# Side-chain swaps in a minibinder against a CheX-like domain

## Starting design and its fit

The target was a chemotaxis phosphatase CheX-like domain-containing protein from unclassified Deltaproteobacteria.

Target sequence: MKTKIEKALEEATISTFEDICFMYPVPELKDIQKNLKLEAAAEVKYRGEFTGKLLIETRGGLFSAIAANILSNDSPGSRQKKDALGEIANIICGNIVPYLGLGGRGYKIESPKSLNKDELLKQKSQAKPLAKVTLNFNQGRVDVKFFVDDNSAAKEKKG

The binder was a 90-residue minibinder.

Starting binder sequence: MRRFSDEELLRIKEEVLRQLRLRVRIYEQQIRRVGENVAYVLLKVHSEDGFVLIKVVVYNDGTVIFAARTRDGREFRRTFRLRGDELEEV

Predicted starting complex, target first:
């Protein structure tokens, strides 16, 4: 059963790719396509009543496709690809934090950060995400995970 | 490197729509920036041509790209160059 925030994450992710990238999800692909290699990742931290982050991972050719479609440029540079992935992560995060309470009032979303493979592996050893979404496209796969820090919840209780 | 203000981006968007002779009713408009060198104006629209989404991408070097999608999924792109205050399709 999907939680309210997990459904919201799915809807925000789909609409962001459709509206900004003109990219539309396809049905789950065969197992071969599930083994697509990690191409790039980004994180966006947020703070407010709760703290946490959104993690986005792209596989196959999706990293290049996102930038090409956002920027309408068939040959985006490396910095442009990173900036475009960060923008997608930022938009999705901004659409999700309102579900943590107060309609998103009082939350700040920090600038996106590109992650290398070592940084991403460190993220995999951390706590379970509050919500996650996997979408498949003709160009590749995206995984989006939304986290709430356990320490922020403990701080709220002591408040 | 030239950065366009929100007002300049909206003026460029209006000129693109005018040059393409598009009659659209805009019900949502957003300005977004991607890094330091590119911005876009995203429009959700109603139009007789069937467009539902329009994006006007503006690069700091003066390249401007119209990208649009129809309700049935067709996509269109047109490229412009900003030369001084004039926008010319290329």
């Amino acid at each position: 059963m999907k939680t309210k925030i997990e459904k919201a994450l799915e809807e925000a992710t789909i609409s962001t790719f459709e509206d900004i990238c003109f990219m539309y999800p396809v049905p789950e692909l065969k197992d071969i396509q599930k083994n697509l290699k990690l191409e790039a990742a980004a994180e966006v931290k947020y703070r407010g009543e709760f703290t946490g982050k959104l993690l986005i991972e792209t596989r196959g050719g999706l990293f290049s496709a996102i930038a090409a479609n956002i920027l309408s440029n068939d040959s985006p540079g490396s910095r442009q690809k990173k900036d475009a992935l960060g923008e997608i992560a930022n938009i999705i995060c901004g659409n999700i934090v309102p579900y943590l309470g107060l309609g998103g009032r009082g939350y700040k979303i920090e600038s996106p950060k590109s992650l290398n493979k070592d940084e991403l592996l460190k993220q995999k050893s951390q706590a379970k995400p509050l919500a996650k979404v996997t979408l498949n496209f003709n160009q590749g796969r995206v995984d989006v995970k939304f986290f709430v820090d356990d320490n922020s919840a403990a701080k709220e209780k002591k408040g | 490197m030239r950065r366009f203000s929100d007002e300049e981006l909206l003026r460029i968007k209006e000129e693109v729509l005018r040059q393409l002779r598009l009659r659209v009713r805009i019900y949502e408009q957003q300005i977004r920036r991607v890094g330091e060198n590119v911005a876009y104006v995203l429009l959700k629209v109603h139009s007789e041509d069937g467009f539902v989404l329009i994006k006007v991408v503006v690069y700091n070097d003066g390249t401007v790209i119209f990208a649009a999608r129809t309700r049935d999924g067709r996509e269109f792109r047109r490229t412009f160059r900003l030369r001084g205050d004039e926008l010319e399709e290329v």

Structures and outcomes alike were computed, not measured, so real binding may differ from what is described here.

The modelled binder laid its strands across a site built from target helices and loops. At its center, binder Val34, Val38, Val57 and Tyr59 packed on target Leu71, while Tyr40 lay on Ile20 and Ile70. Around these ran polar contacts: Arg32 formed a salt bridge with Glu87, Lys44 with Asp19 and Arg77 with Asp74. The Lys55 side chain hydrogen-bonded to the backbone of Ile20, Asn69 and Ile70. Leu53 packed on Asp19 and Phe22, and Arg69 on Phe22 and Tyr24. In each round below, swaps were made on the template, the best-ranked design up to that point.

## H46E + K55R

His46, on strand 2, had no steady target contact. Lys55, on strand 3, hydrogen-bonded to the backbone of target Ile20, Asn69 and Ile70. Owing to H46E + K55R, the complex was predicted to weaken, and the template stayed as it was. Glu46 still touched nothing steadily. Arg55 lost the bond to Ile70 but packed on Phe22. These contacts do not show which swap was costly.

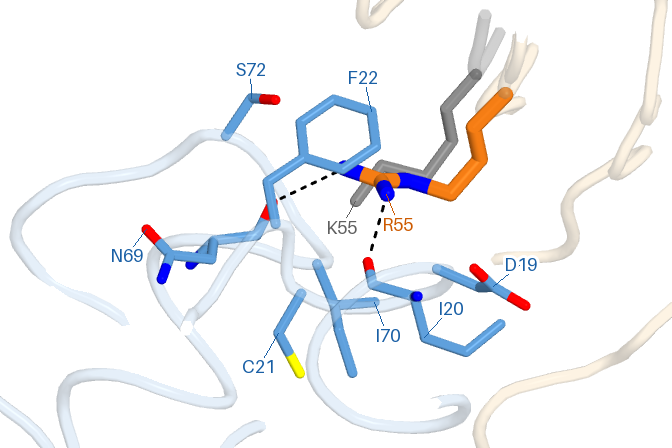
Close-up of K55R, with the old side chain in gray, the new one in orange and target residues including Ile20, Phe22, Asn69 and Ile70 in blue. Dashes in these pictures mark polar contacts in a single prediction; the text goes by what most predictions agree on, which may be fewer bonds.

## R32H + K55R

Arg32, on strand 1, made a salt bridge with target Glu87 and packed on Ile91; Lys55 held the backbone bonds described above. The interface with the target after R32H + K55R was plausibly less stable, according to the model, and the template was kept. His32 replaced the salt bridge with a hydrogen bond to Glu87. Arg55 kept all three backbone bonds and added packing on Phe22 and Ile70. A weaker charge attraction at position 32 may have contributed, but the two swaps were not separated.

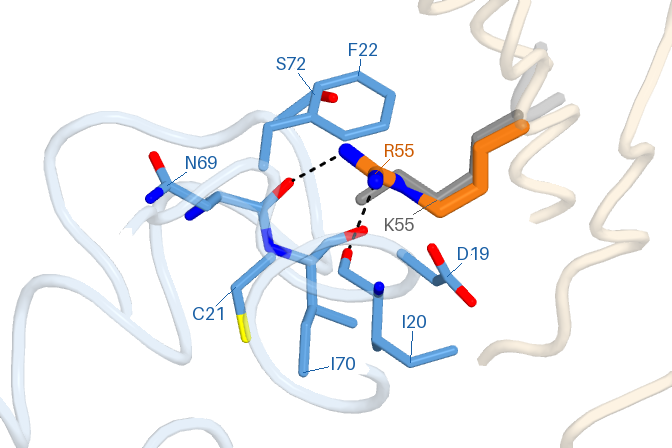
Close-up of K55R beside target residues Ile20, Phe22, Asn69 and Ile70.

## R32H + L42F

Here the Arg32 swap was paired with one at Leu42, a strand 2 residue that only grazed target Asp19 and Ile20. Given R32H + L42F, the variant was expected to roughly equal the template in binding the target, so nothing was carried forward. His32 hydrogen-bonded to Glu87 and packed on it and Ile91, while Phe42 packed firmly on Asp19 and Ile20. The larger aromatic ring probably covered more surface, perhaps offsetting the lost salt bridge.

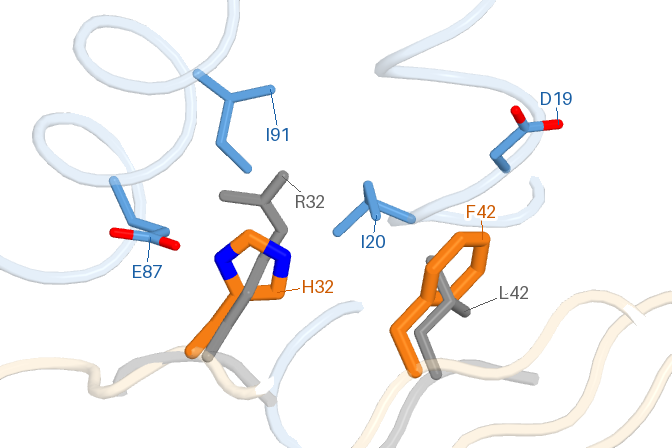
Close-up of R32H + L42F with target residues Asp19, Ile20, Glu87 and Ile91.

## R32H + Y40F

Tyr40, in the middle of strand 2, packed on target Ile20 and Ile70; Arg32 still paired with Glu87. With R32H + Y40F, the predicted hold of the binder on the target tightened, and both swaps entered the template. Phe40 packed on the same two isoleucines, and His32 hydrogen-bonded to Glu87. Removing a polar hydroxyl from an oily contact is a plausible reason, although this round alone could not divide the credit.

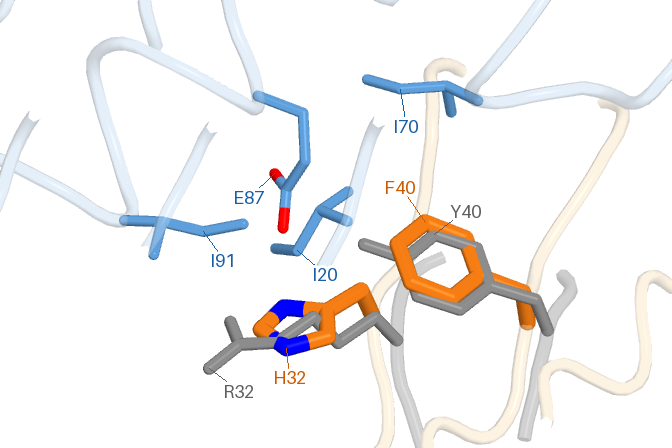
Close-up of R32H + Y40F with target residues Ile20, Ile70, Glu87 and Ile91.

## L53V + K55R

Leu53, on strand 3, packed on target Asp19 and Phe22, two positions along from Lys55 and its backbone bonds. For the L53V + K55R variant, binding to the target probably persisted nearly unchanged, by the model's estimate, and the template stood. The smaller Val53 kept Asp19 but lost Phe22. Arg55 kept only the backbone bond to Ile20 while packing on Ile20 and Phe22. Gains and losses may have roughly cancelled.

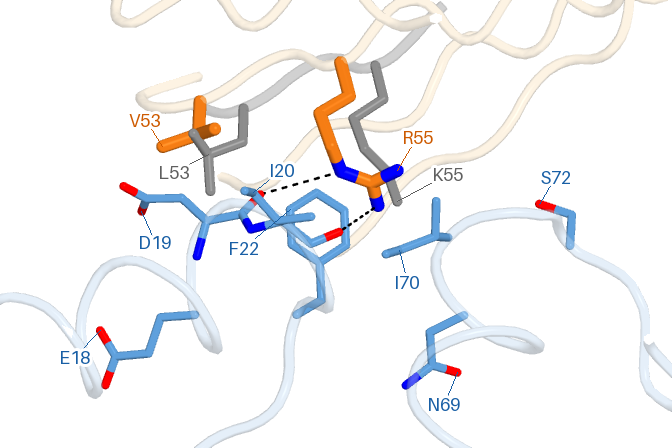
Close-up of L53V + K55R with target residues Asp19, Ile20, Phe22, Asn69 and Ile70.

## L42F + R71E

In the current template Leu42 packed on target Asp19, and Arg71, in a loop, had no steady target contact. Introduced into the binder, L42F + R71E gave an affinity that was predicted to be improved, and both swaps were carried forward. Phe42 packed on Ile20 as well as Asp19, whereas Glu71 still made no steady contact. The broader nonpolar ring offers a likely reason, but any effect of the loop swap remained untested.

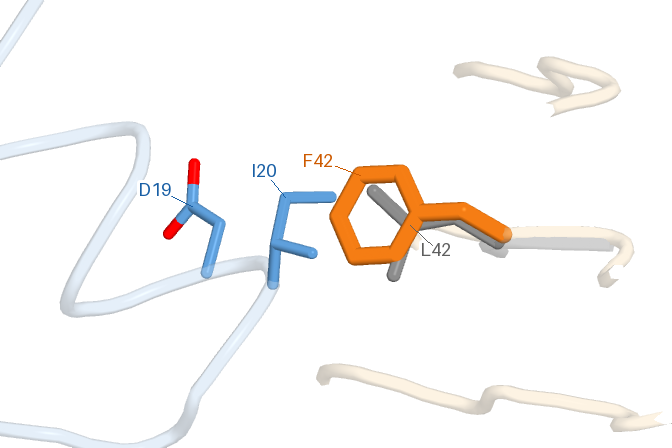
Close-up of L42F with target residues Asp19 and Ile20.

## F42W

Phe42 now packed on target Asp19 and Ile20, beside the salt bridge from binder Lys44 to Asp19. Owing to F42W, the complex was predicted to weaken, and Phe42 stayed. Trp42 kept the packing and gained a hydrogen bond to the backbone of Asp19, but the Lys44 salt bridge disappeared. The bulkier ring may have disturbed that neighboring charge pair.

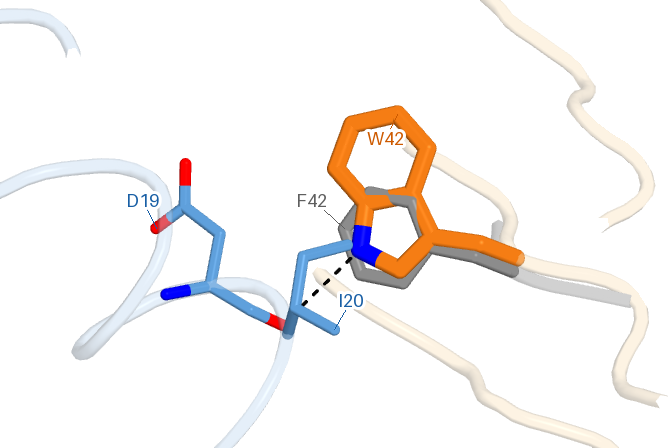
Close-up of F42W with target residues Asp19 and Ile20.

## R69D

Arg69, on strand 4, packed on target Phe22 and Tyr24 and hydrogen-bonded to Tyr24. The interface with the target after R69D was plausibly less stable, the prediction suggested, and the template was retained. Asp69 kept the hydrogen bond and the Phe22 contact but no longer packed on Tyr24. A shorter side chain probably covered less of the two aromatic residues.

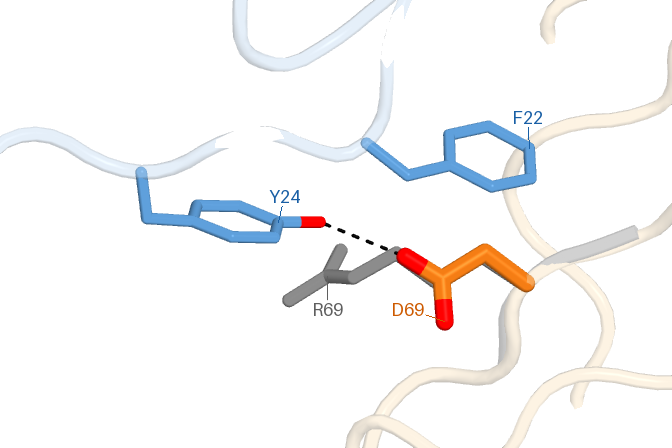
Close-up of R69D with target residues Phe22 and Tyr24.

## F40Y

This swap restored the original tyrosine at position 40, where Phe40 packed on target Ile20 and Ile70. Given F40Y, the variant was expected to fall far short of the template in binding the target, and Phe40 was kept. Tyr40 packed on the same two isoleucines, so the contacts alone do not explain the size of the drop. The cost of placing a polar hydroxyl against oily side chains is one possible reason.

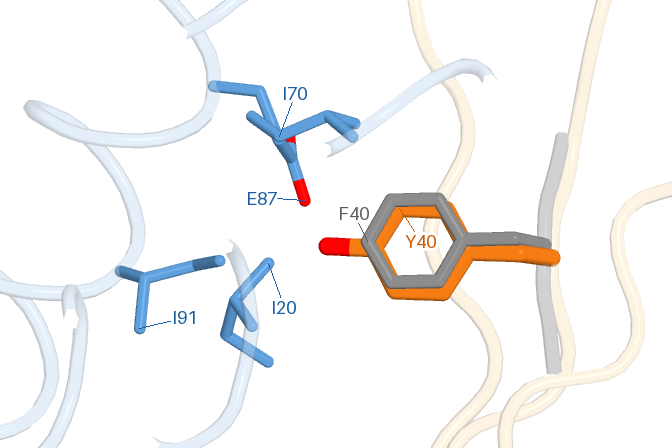
Close-up of F40Y with target residues including Ile20 and Ile70.

## F40V + A68K

Phe40 held its isoleucine contacts, while Ala68, on strand 4, made only slight contact with target Phe22. With F40V + A68K, the predicted hold of the binder on the target loosened, and the template did not change. Val40 merely brushed Ile70 and Leu71, and Lys68 had no steady contact. Nearby, Phe42 and Leu53 lost their packing on Asp19, and Lys55 exchanged its bond to the Ile20 backbone for one to Ser72. Valine was probably too small to fill the space left by phenylalanine.

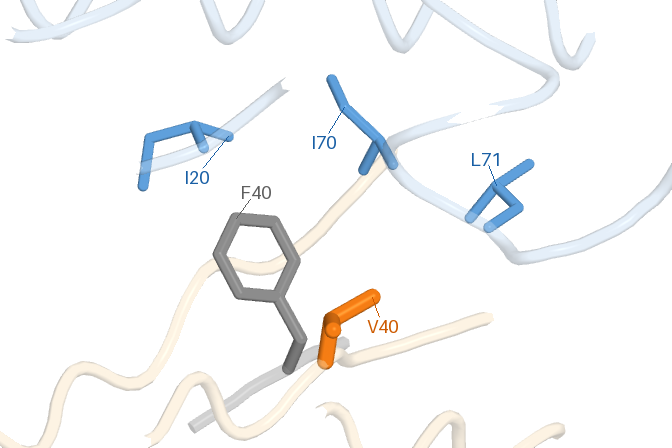
Close-up of F40V with target residues Ile20, Ile70 and Leu71.

## F42Y + L53V

Phe42 packed on target Asp19 and Ile20, and Leu53 on Asp19 and Phe22. For the F42Y + L53V variant, binding to the target probably deteriorated, by prediction, and neither swap was kept. Tyr42 preserved the packing and added a hydrogen bond to Asp19; Val53 retained both its neighbors, and Arg69 gained a salt bridge with Asp19. The listed contacts therefore leave the decline unexplained.

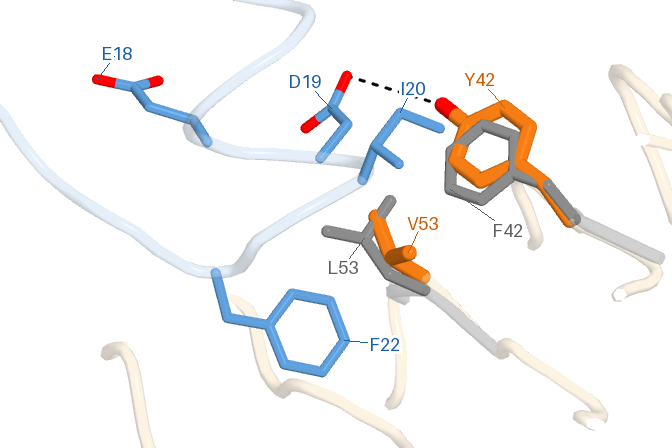
Close-up of F42Y + L53V with target residues Asp19, Ile20 and Phe22.

## F40M + R77Y

Phe40 packed on target Ile20 and Ile70. Arg77, on strand 5, packed on Ser72, hydrogen-bonded to its backbone and formed a salt bridge with Asp74. Introduced into the binder, F40M + R77Y gave an affinity that was predicted to be compromised, leaving the template in place. Met40 packed only on Ile20, and Tyr77 made weak contact with Phe22 and Ser72. Loss of the positive charge facing Asp74 likely hurt, though the share due to each swap is unknown.

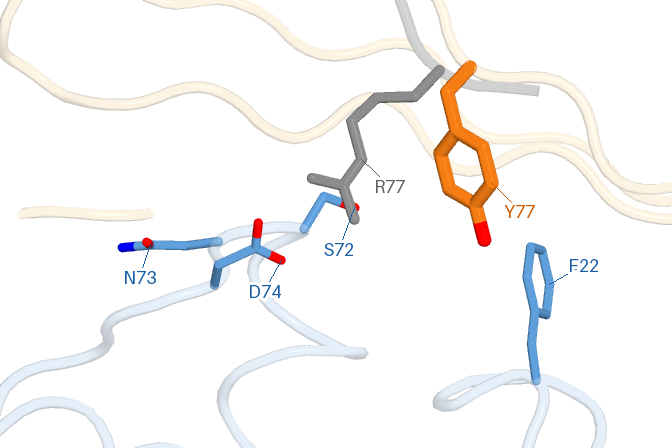
Close-up of R77Y with target residues Phe22, Ser72, Asn73 and Asp74.

## F40N + F42H

Both strand 2 phenylalanines were replaced: Phe40, on target Ile20 and Ile70, and Phe42, on Asp19 and Ile20. Owing to F40N + F42H, the complex was predicted to weaken greatly, and both phenylalanines remained. Asn40 scarcely met the isoleucines. His42 kept its packing and gained a hydrogen bond to the Asp19 backbone, while Lys55 lost its bond to the Ile70 backbone. A small polar side chain suits an oily patch poorly, which may account for part of the drop.

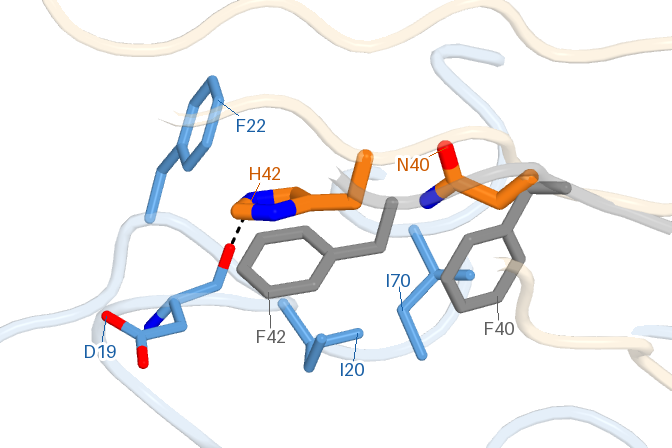
Close-up of F40N + F42H with target residues Asp19, Ile20, Phe22 and Ile70.

## V34I + A68I

Val34, on strand 1, packed on target Leu71, Asp83, Ala84 and Glu87, while Ala68 lightly touched Phe22. The interface with the target after V34I + A68I was plausibly much less stable, in the model's view, and the template was unchanged. Ile34 kept every contact and added Ile70; Ile68 still only skimmed Phe22. The contacts do not explain so large a loss, though added bulk in a close-packed area may have been unwelcome.

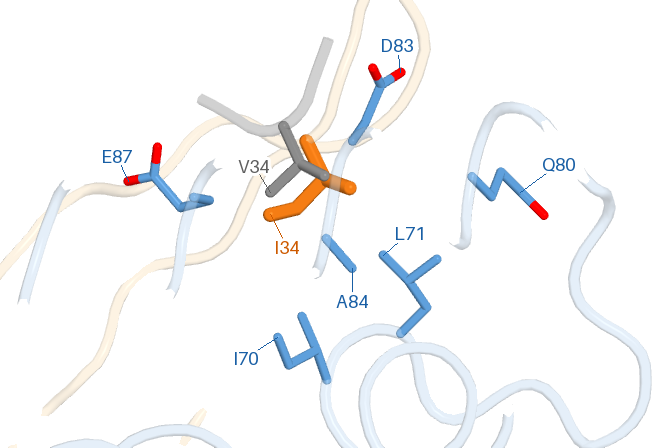
Close-up of V34I with target residues Ile70, Leu71, Asp83, Ala84 and Glu87.

## K55R

Lys55 hydrogen-bonded to the backbone of target Ile20, Asn69 and Ile70. Here it was swapped alone, on a template with Phe40 and Phe42. Given K55R, the variant was expected to surpass the template in binding the target, and Arg55 was carried forward. It kept the bonds to Ile20 and Asn69, gave up the one to Ile70, and packed on Phe22 and Ile70. The larger side chain could plausibly combine polar bonding with broader packing.

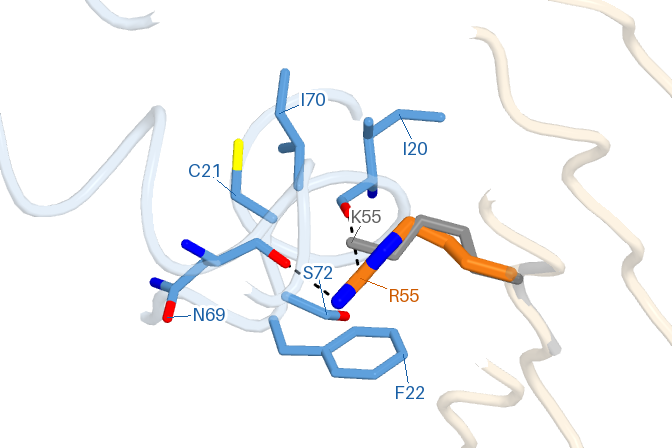
Close-up of K55R with target residues Ile20, Phe22, Asn69 and Ile70.

## R69Y

Arg69 packed on target Phe22 and Tyr24 and hydrogen-bonded to Tyr24. With R69Y, the predicted hold of the binder on the target loosened, and Arg69 stayed. Tyr69 packed on Phe22 alone, and Leu53 lost its contact with Asp19. The lost interactions with Tyr24 are a likely contributor.

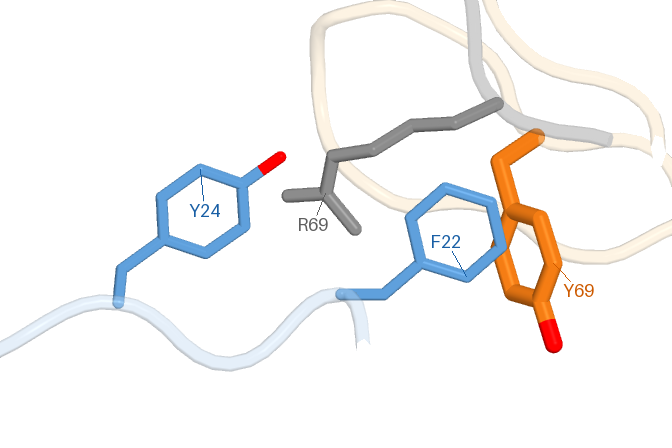
Close-up of R69Y with target residues Phe22 and Tyr24.

## R33L + R55L

Arg33, on strand 1, touched target Glu87 only lightly; Arg55 bonded to the backbone of Ile20 and Asn69 and packed on Phe22 and Ile70. For the R33L + R55L variant, binding to the target probably deteriorated sharply, the model indicated, and the template stood. Leu33 made the same light contact, but Leu55 packed only on Ile20, and Arg77 lost its packing on Ser72. Leucine cannot hydrogen-bond through its side chain, a probable part of the loss.

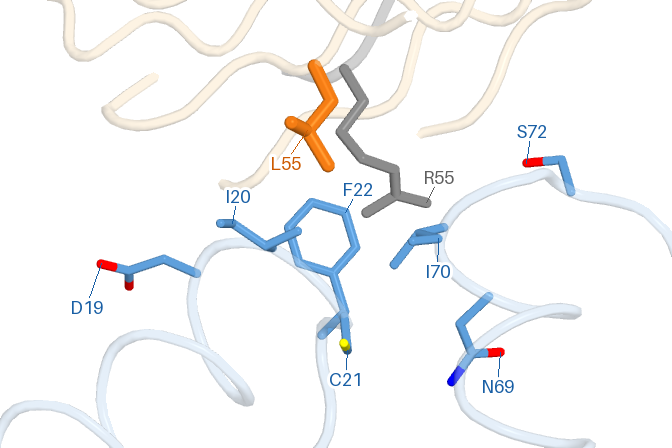
Close-up of R55L with target residues Ile20, Phe22, Asn69 and Ile70.

## Best design

The best-ranked design was the template that gained K55R. It carried R32H, Y40F, L42F, R71E and K55R, and was predicted to bind far better than the starting design, with a confidently modelled interface.

Final binder sequence: MRRFSDEELLRIKEEVLRQLRLRVRIYEQQIHRVGENVAFVFLKVHSEDGFVLIRVVVYNDGTVIFAARTEDGREFRRTFRLRGDELEEV

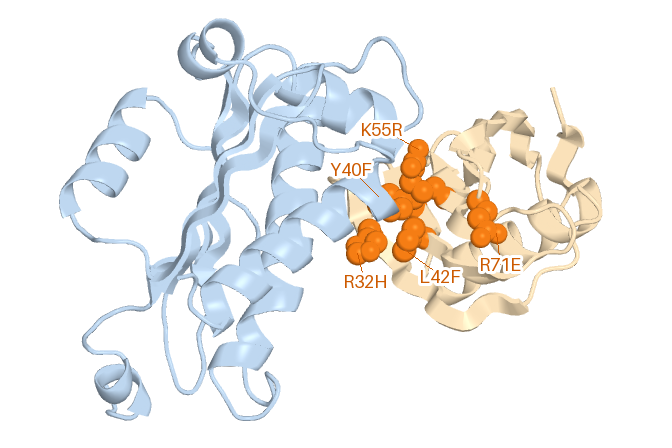
The whole final complex, with the target in pale blue, the binder in pale orange and the side chains that differ from the start as orange spheres.

## What this target wants from a binder

The predictions favor an oily strand center with polar, mostly positive side chains around it. Position 40 gave the clearest lesson: phenylalanine suited target Ile20 and Ile70, and tyrosine alone was far worse. Valine, methionine and asparagine also ranked lower, though each came with another swap. At position 42, phenylalanine looked best against Asp19 and Ile20. Tryptophan alone was worse, and the tyrosine and histidine variants fell in combination.

Position 55 needs a long side chain that can bond to the target backbone. Arginine helped once Phe40 and Phe42 were in place, but its earlier combinations ranked level or worse, so its value may depend on context. Position 69 favors arginine over aspartate or tyrosine for contact with Phe22 and Tyr24. Lys44 and Arg77 suit the acidic Asp19 and Asp74, and losing either salt bridge accompanied a poorer prediction.

Val34 is best left alone, although its isoleucine swap was never tested separately. His32 works in the best design, but its own effect is unresolved, as is that of Glu71. The main things to avoid are polar groups against the isoleucines, undersized side chains at position 40, and extra hydrogen bonds pursued at the expense of a neighboring contact.